The surface covered by this binder was a long stretch of helices, rich in methionine, leucine and aromatic side chains, with a few charged and polar groups among them. It belonged to a phasin domain-containing protein from Salibaculum.

Here is the target sequence, possibly a single domain: MTKKDKTADDPMGQVSEMMAQWQKMGLGAMNNMGAGWMEAMSDMGSEWLHFVSERVAKDVDFQHKLLHAKSPQDIQKIQSEFFQAAVDDYANETGKMVQLSRKVFEPDKDDG

We began with a helical minibinder of 71 residues: DDRSDARREILREVDRAIRARLRIVRDAAEALRSASSPAGVVAVFFSPGPELFMLDISLNRSIQRILRRLQ

Structure prediction before any mutation:
Amino acid sequence: MTKKDKTADDPMGQVSEMMAQWQKMGLGAMNNMGAGWMEAMSDMGSEWLHFVSERVAKDVDFQHKLLHAKSPQDIQKIQSEFFQAAVDDYANETGKMVQLSRKVFEPDKDDG
Amino acid sequence: DDRSDARREILREVDRAIRARLRIVRDAAEALRSASSPAGVVAVFFSPGPELFMLDISLNRSIQRILRRLQ
Repeated sequence: MTKKDKTADDPMGQVSEMMAQWQKMGLGAMNNMGAGWMEAMSDMGSEWLHFVSERVAKDVDFQHKLLHAKSPQDIQKIQSEFFQAAVDDYANETGKMVQLSRKVFEPDKDDG
Repeated sequence: DDRSDARREILREVDRAIRARLRIVRDAAEALRSASSPAGVVAVFFSPGPELFMLDISLNRSIQRILRRLQ
């Protein structure tokens, strides 16, 4: 039964653990650069980790919807909605990361 | 039958996409360990975005190809 079910559960747990470790390592590197950079890099790390976690969760949700699909037309609709969400998520994430990266390089342009 | 096989194949492709995302995250974490400058750290955060999106494009194409076989 069995390994595939554990693998699906394991990937979400693995993602969470790796993201936590990654955040701690990024903060450690920023300690050598001074306090001002810590907040900006933490914001970028948190946003990136959120983005990847959401993408994995949507992959798992997609699997669950496919298990309940009744027809090829249902599968096509589910897949179309999944892909549109990915396009939207990527576009939104790119904009957020650009804004957050400005805090790293231009901290005094915060309000415009 | 063909529909059961197609569903199984699609689910397998989704599982591969999940594993690929985890690999990309792991690779980025290791790159962050070796980053020595603010620009290097920012680059680590920006470089996986296109790769992650390409996974979604590739997955979409694979699923469409599989579904076309049912038509």

All the structures and binding outcomes we will discuss came from computation, and none was measured. A script chose the edits, applying each pair to the running best. When I give a position, I mean the binder, while a name such as W48 means a target residue unless I say otherwise.

When round one introduced R to K at position 7 and P to R at position 38, we saw tighter predicted binding. Lysine kept the arginine's hydrogen bonds to the backbone of target L66 and A69 and added L67, while position 38 stayed against W37. A positive group suits the exposed carbonyls at a helix end, which may have helped, although neither edit was tested alone. Both were carried forward.

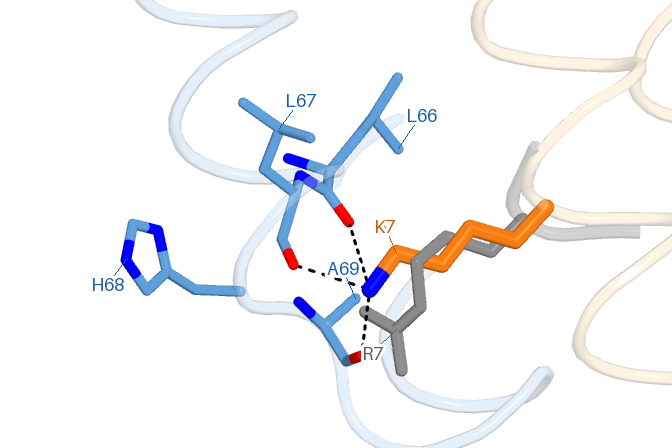
R to K at position 7, with the old side chain in gray, the new in orange, and target L66, L67, H68 and A69 in blue. These views use one predicted model apiece and draw its polar contacts as dashes; the text goes by what most predictions agree on, which may be fewer bonds.

The round two variant, with L to F at position 22 and D to E at position 56, was a weaker predicted binder than the running best. The binder shifted, and position 22 left target Q14 and M18 for V56. Glutamate kept the salt bridge to R55 but lost aspartate's hydrogen bond to Y90. Either change could have been responsible.

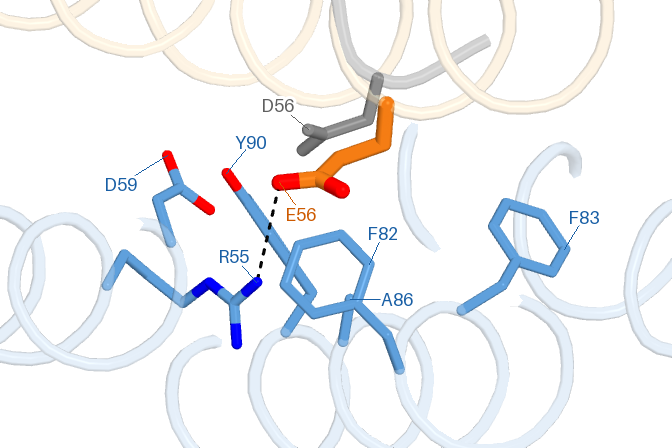
D to E at position 56 near target R55, D59 and Y90, with the old binder laid onto the new pose.

In round three, the outcome of V to P at position 25 and N to P at position 60 was a large loss of predicted binding. Valine had rested on target W48 and V52, and asparagine had hydrogen-bonded to Q79. The variant could not be placed reliably. Proline lacks a backbone amide hydrogen, so putting one in each helix probably disrupted the fold.

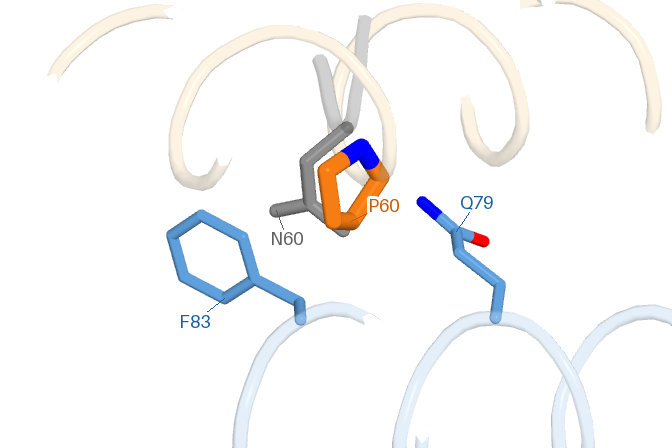
N to P at position 60 beside target Q79 and F83, with the variant laid onto the earlier pose.

Round four's I to V at position 63 and L to G at position 67 were predicted to be unfavorable for binding. The shorter valine still reached target Q79 but no longer F62, and glycine gave up leucine's hold on P72, I75 and Q76. Less buried nonpolar surface seemed the likely cost.

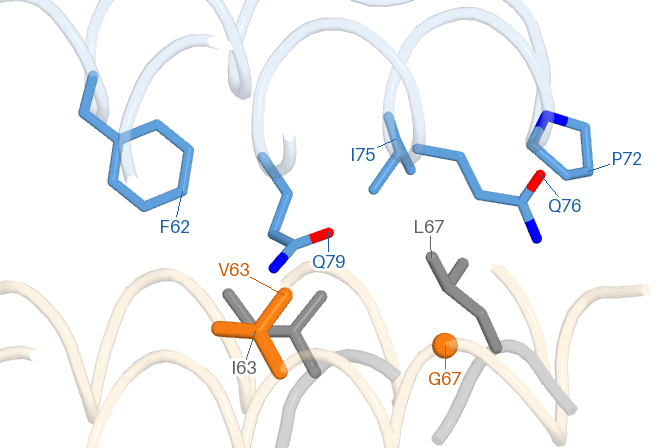
I to V at position 63 and L to G at position 67, with target F62, P72, I75, Q76 and Q79.

With R to F at position 38 and L to M at position 67 in round five, we saw looser modelled binding. Phenylalanine stayed on target W37 and added V104, while methionine kept P72 and I75 but lost Q76. This modest exchange did not clearly explain the decline.

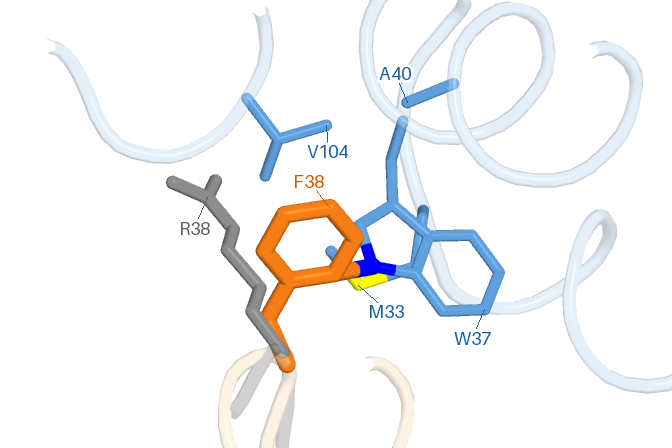
R to F at position 38, with target M33, W37, A40 and V104.

Round six's variant, carrying V to R at position 41 and D to T at position 56, was computed to bind far more weakly than the running best. Valine had nestled against target M33 and M41, which arginine only grazed. Threonine touched F83 but gave up the R55 salt bridge and the Y90 hydrogen bond. Adding charge beside methionines and removing it beside an arginine could both have hurt.

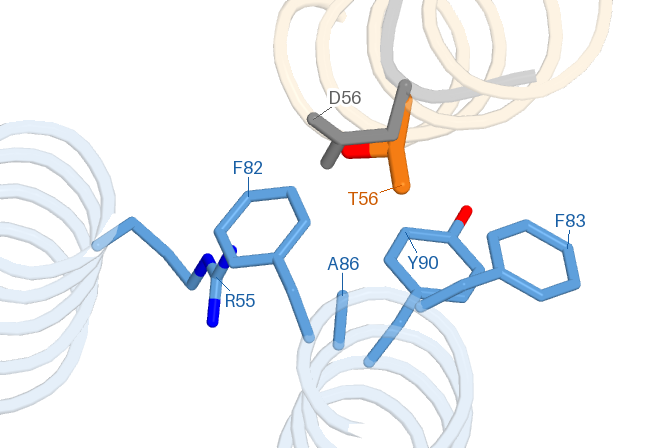
D to T at position 56, with target R55, F83, A86 and Y90.

The result of S to G at position 37 and D to E at position 56, in round seven, was a loss of predicted binding. Position 37, in a loop, only brushed the target before and after. Glutamate again held R55 without hydrogen-bonding to Y90, suggesting that its extra length fitted poorly, although a more flexible loop might also have contributed.

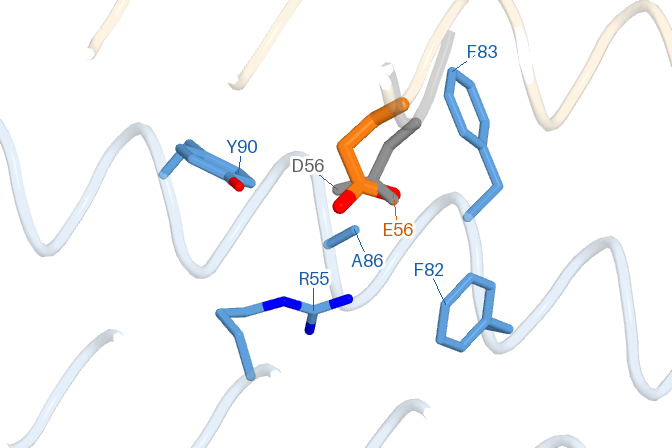
D to E at position 56, with target R55, A86 and Y90.

In round eight, I to V at position 18 and R to M at position 21 were unfavorable for modelled binding. Valine kept target D59 but fell short of P11 and Q63. Methionine lay along R55, V56 and D59, removing a like-charge pairing with R55 but also the salt bridge to D59 and a hydrogen bond to Y90. Those polar links may have been worth more than the relief from repulsion.

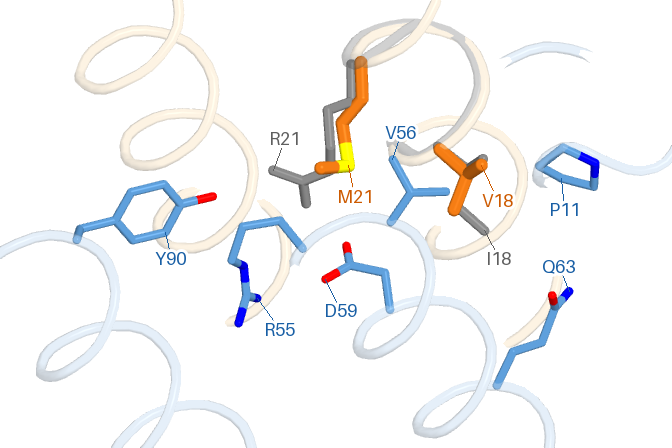
R to M at position 21 and I to V at position 18, with target P11, R55, V56, D59, Q63 and Y90.

When round nine brought in F to Y at position 45 and L to A at position 67, predicted binding became much looser. Phenylalanine had sat among target W22, M41, M44, G45, W48 and M97; tyrosine kept only M41 and M44, and the binder moved. Its hydroxyl was plausibly unwelcome in that greasy pocket, but alanine also lost the contacts at position 67.

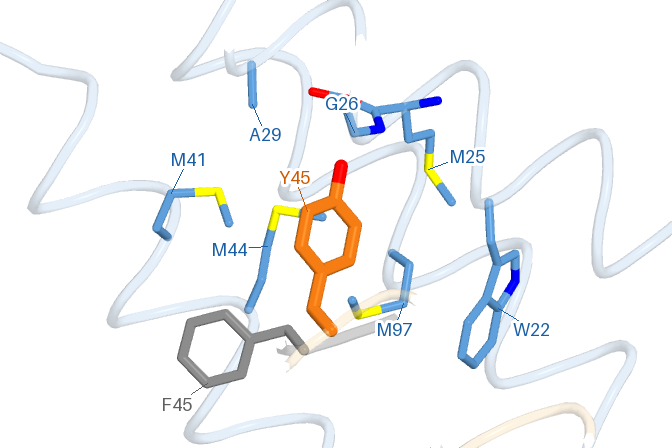
F to Y at position 45 near target W22, M41, M44 and M97, with the old binder laid onto the new pose.

The round ten variant, with K to I at position 7 and F to Y at position 46, was about equal to the running best in predicted binding. Isoleucine traded lysine's hydrogen bonds for contact with target I75, while tyrosine left M97 and hydrogen-bonded to S101. The effects may have been small or may have cancelled, and neither edit was kept.

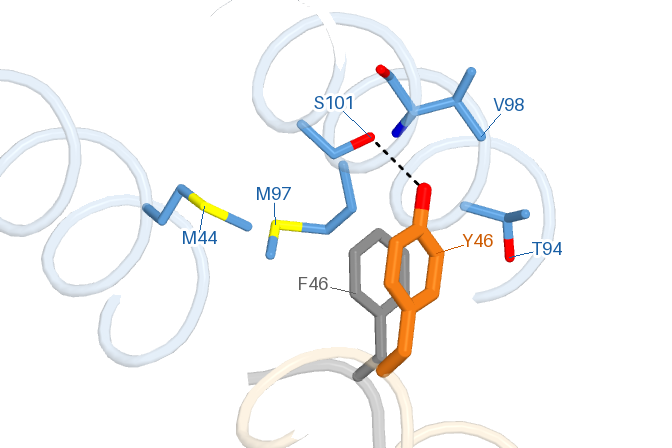
F to Y at position 46, with target M97, V98 and S101.

In round eleven, the outcome of I to L at position 24 and A to V at position 28 was a gain in predicted binding. Leucine just reached target W48, where isoleucine had made no lasting contact. Valine met W22 and W48 as alanine had, perhaps filling the space beside those rings more fully. The pair shared the credit, and both joined the running best.

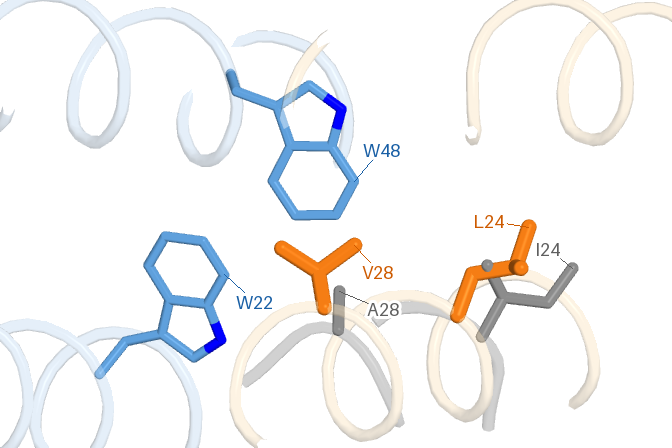
A to V at position 28 and I to L at position 24, with target W22 and W48.

Round twelve's L to V at position 22 and I to L at position 63 were predicted to be strongly unfavorable for binding. Valine retained target V15 and M18 but lost Q14, and position 63 kept F62 and Q79. Elsewhere, binder L32 and L70 slipped off target M41 and P72, respectively. These small changes did not readily account for so large a drop.

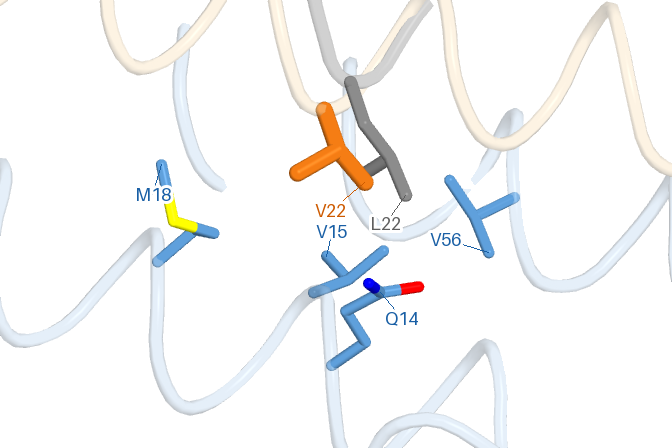
L to V at position 22, with target Q14, V15, M18 and V56.

With V to N at position 14 and I to N at position 63 in round thirteen, we saw looser computed binding. The binder shifted, and the asparagines hydrogen-bonded to target Q63, Q79 and the backbone of D59. Both replaced nonpolar side chains that had leaned on F62, so the new bonds may not have repaid the cost of taking amides out of water.

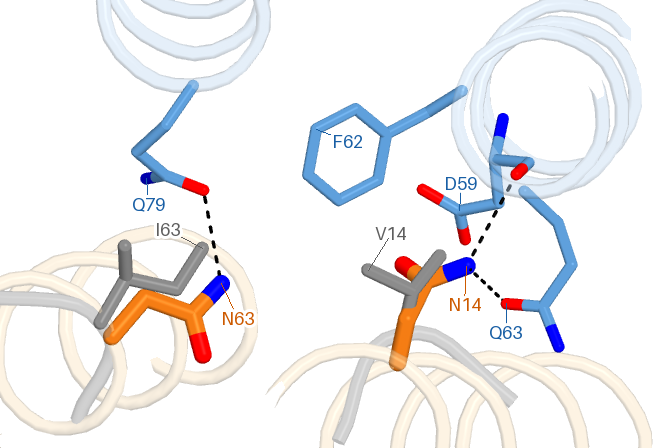
V to N at position 14 and I to N at position 63 near target D59, F62, Q63 and Q79, with the old binder laid onto the new pose.

Round fourteen's variant, with R to K at position 33 and L to Q at position 59, was a far weaker predicted binder than the running best. Arginine had touched target M25, and leucine had covered F82. No dependable placement emerged for the variant, so I can only suggest that polar glutamine was a poor partner for that ring.

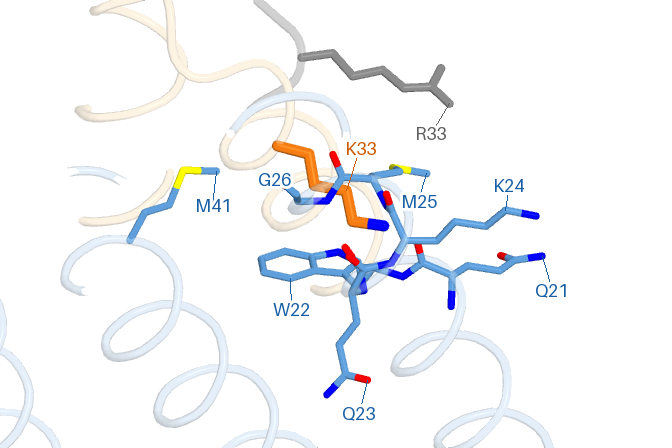
R to K at position 33 near target W22, M25 and G26, with the variant laid onto the earlier pose.

In round fifteen, the result of L to F at position 22 and A to F at position 29 was a gain in modelled binding. The ring at position 22 kept target Q14, V15 and M18 and added P11 and V56. The ring at position 29 extended beyond W22 and M25 to M18, Q21 and L49. Broader nonpolar coverage probably helped, and both edits were kept. The same edit at position 22 had been in a losing pair in round two, with a different partner and background, which shows why a pair's outcome cannot settle the value of one edit.

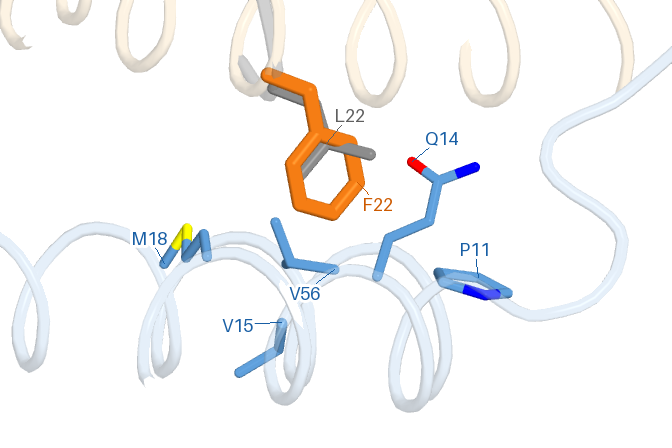
L to F at position 22, with target P11, Q14, V15, M18 and V56.

Round sixteen's R to E at position 21 and P to G at position 50 were highly unfavorable for predicted binding. Reversing the charge replaced the salt bridge to target D59 with a likely repulsion. Proline had only skimmed Y90, though glycine might also have loosened the binder's backbone.

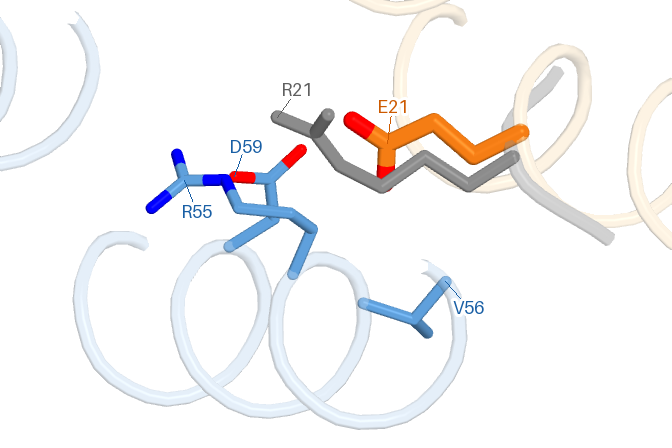
R to E at position 21 near target R55, V56 and D59, with the old binder laid onto the new pose.

When round seventeen introduced P to G at position 48 and D to E at position 56, we saw much looser predicted binding. Proline had pressed against target W48, which glycine scarcely reached. Glutamate kept the R55 salt bridge and added contact with Y90, while binder I10 lost target F62 and L66. Poorer cover of W48 and the longer acid may both have mattered.

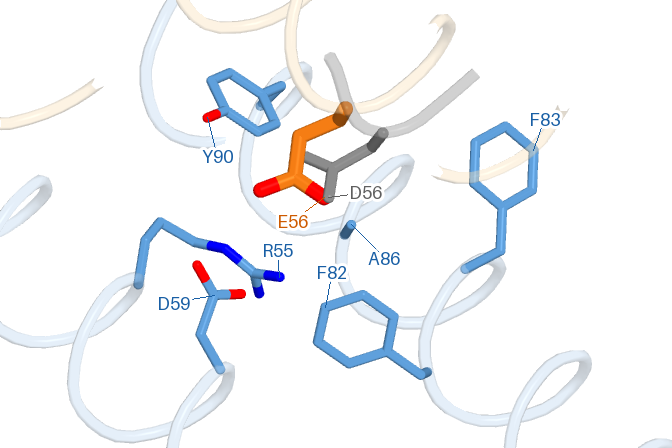
D to E at position 56, with target R55, D59, A86 and Y90.

The best design overall was therefore the one from round fifteen, carrying binder K7, F22, L24, V28, F29 and R38. Its interface was modelled with confidence, and it was predicted to bind far better than the start.

Here is its sequence: DDRSDAKREILREVDRAIRARFRLVRDVFEALRSASSRAGVVAVFFSPGPELFMLDISLNRSIQRILRRLQ

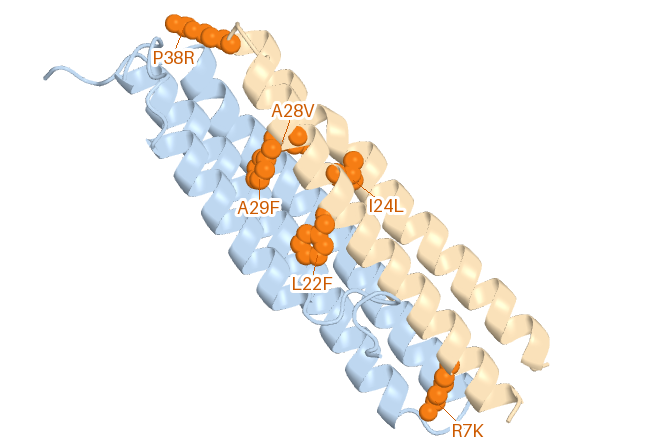
The whole final complex, with the target in pale blue, the binder in pale orange and side chains that differ from the start as orange spheres.

So what did this target want? The predictions favored two intact helices presenting a broad nonpolar face. That meant phenylalanines at positions 22 and 29 around target M18, aliphatic side chains at 24, 25 and 28 near W48, and phenylalanine at 45 with proline at 48 against the same tryptophan. Hydrophobic residues at 14, 59, 63 and 67 covered target F62, I75 and F82.

The favored polar groups each had a specific partner: lysine at 7 for the backbone around target L66 and A69, arginine at 21 for D59, arginine at 38 for the V104 backbone, aspartate at 56 for R55, and asparagine at 60 for Q79.

Because the edits came in pairs, each single-position preference remained an inference. With that caution, the predictions favored avoiding new prolines within the helices, smaller side chains at packed sites, polar groups in greasy pockets, and changes to the charged residues at 21 and 56.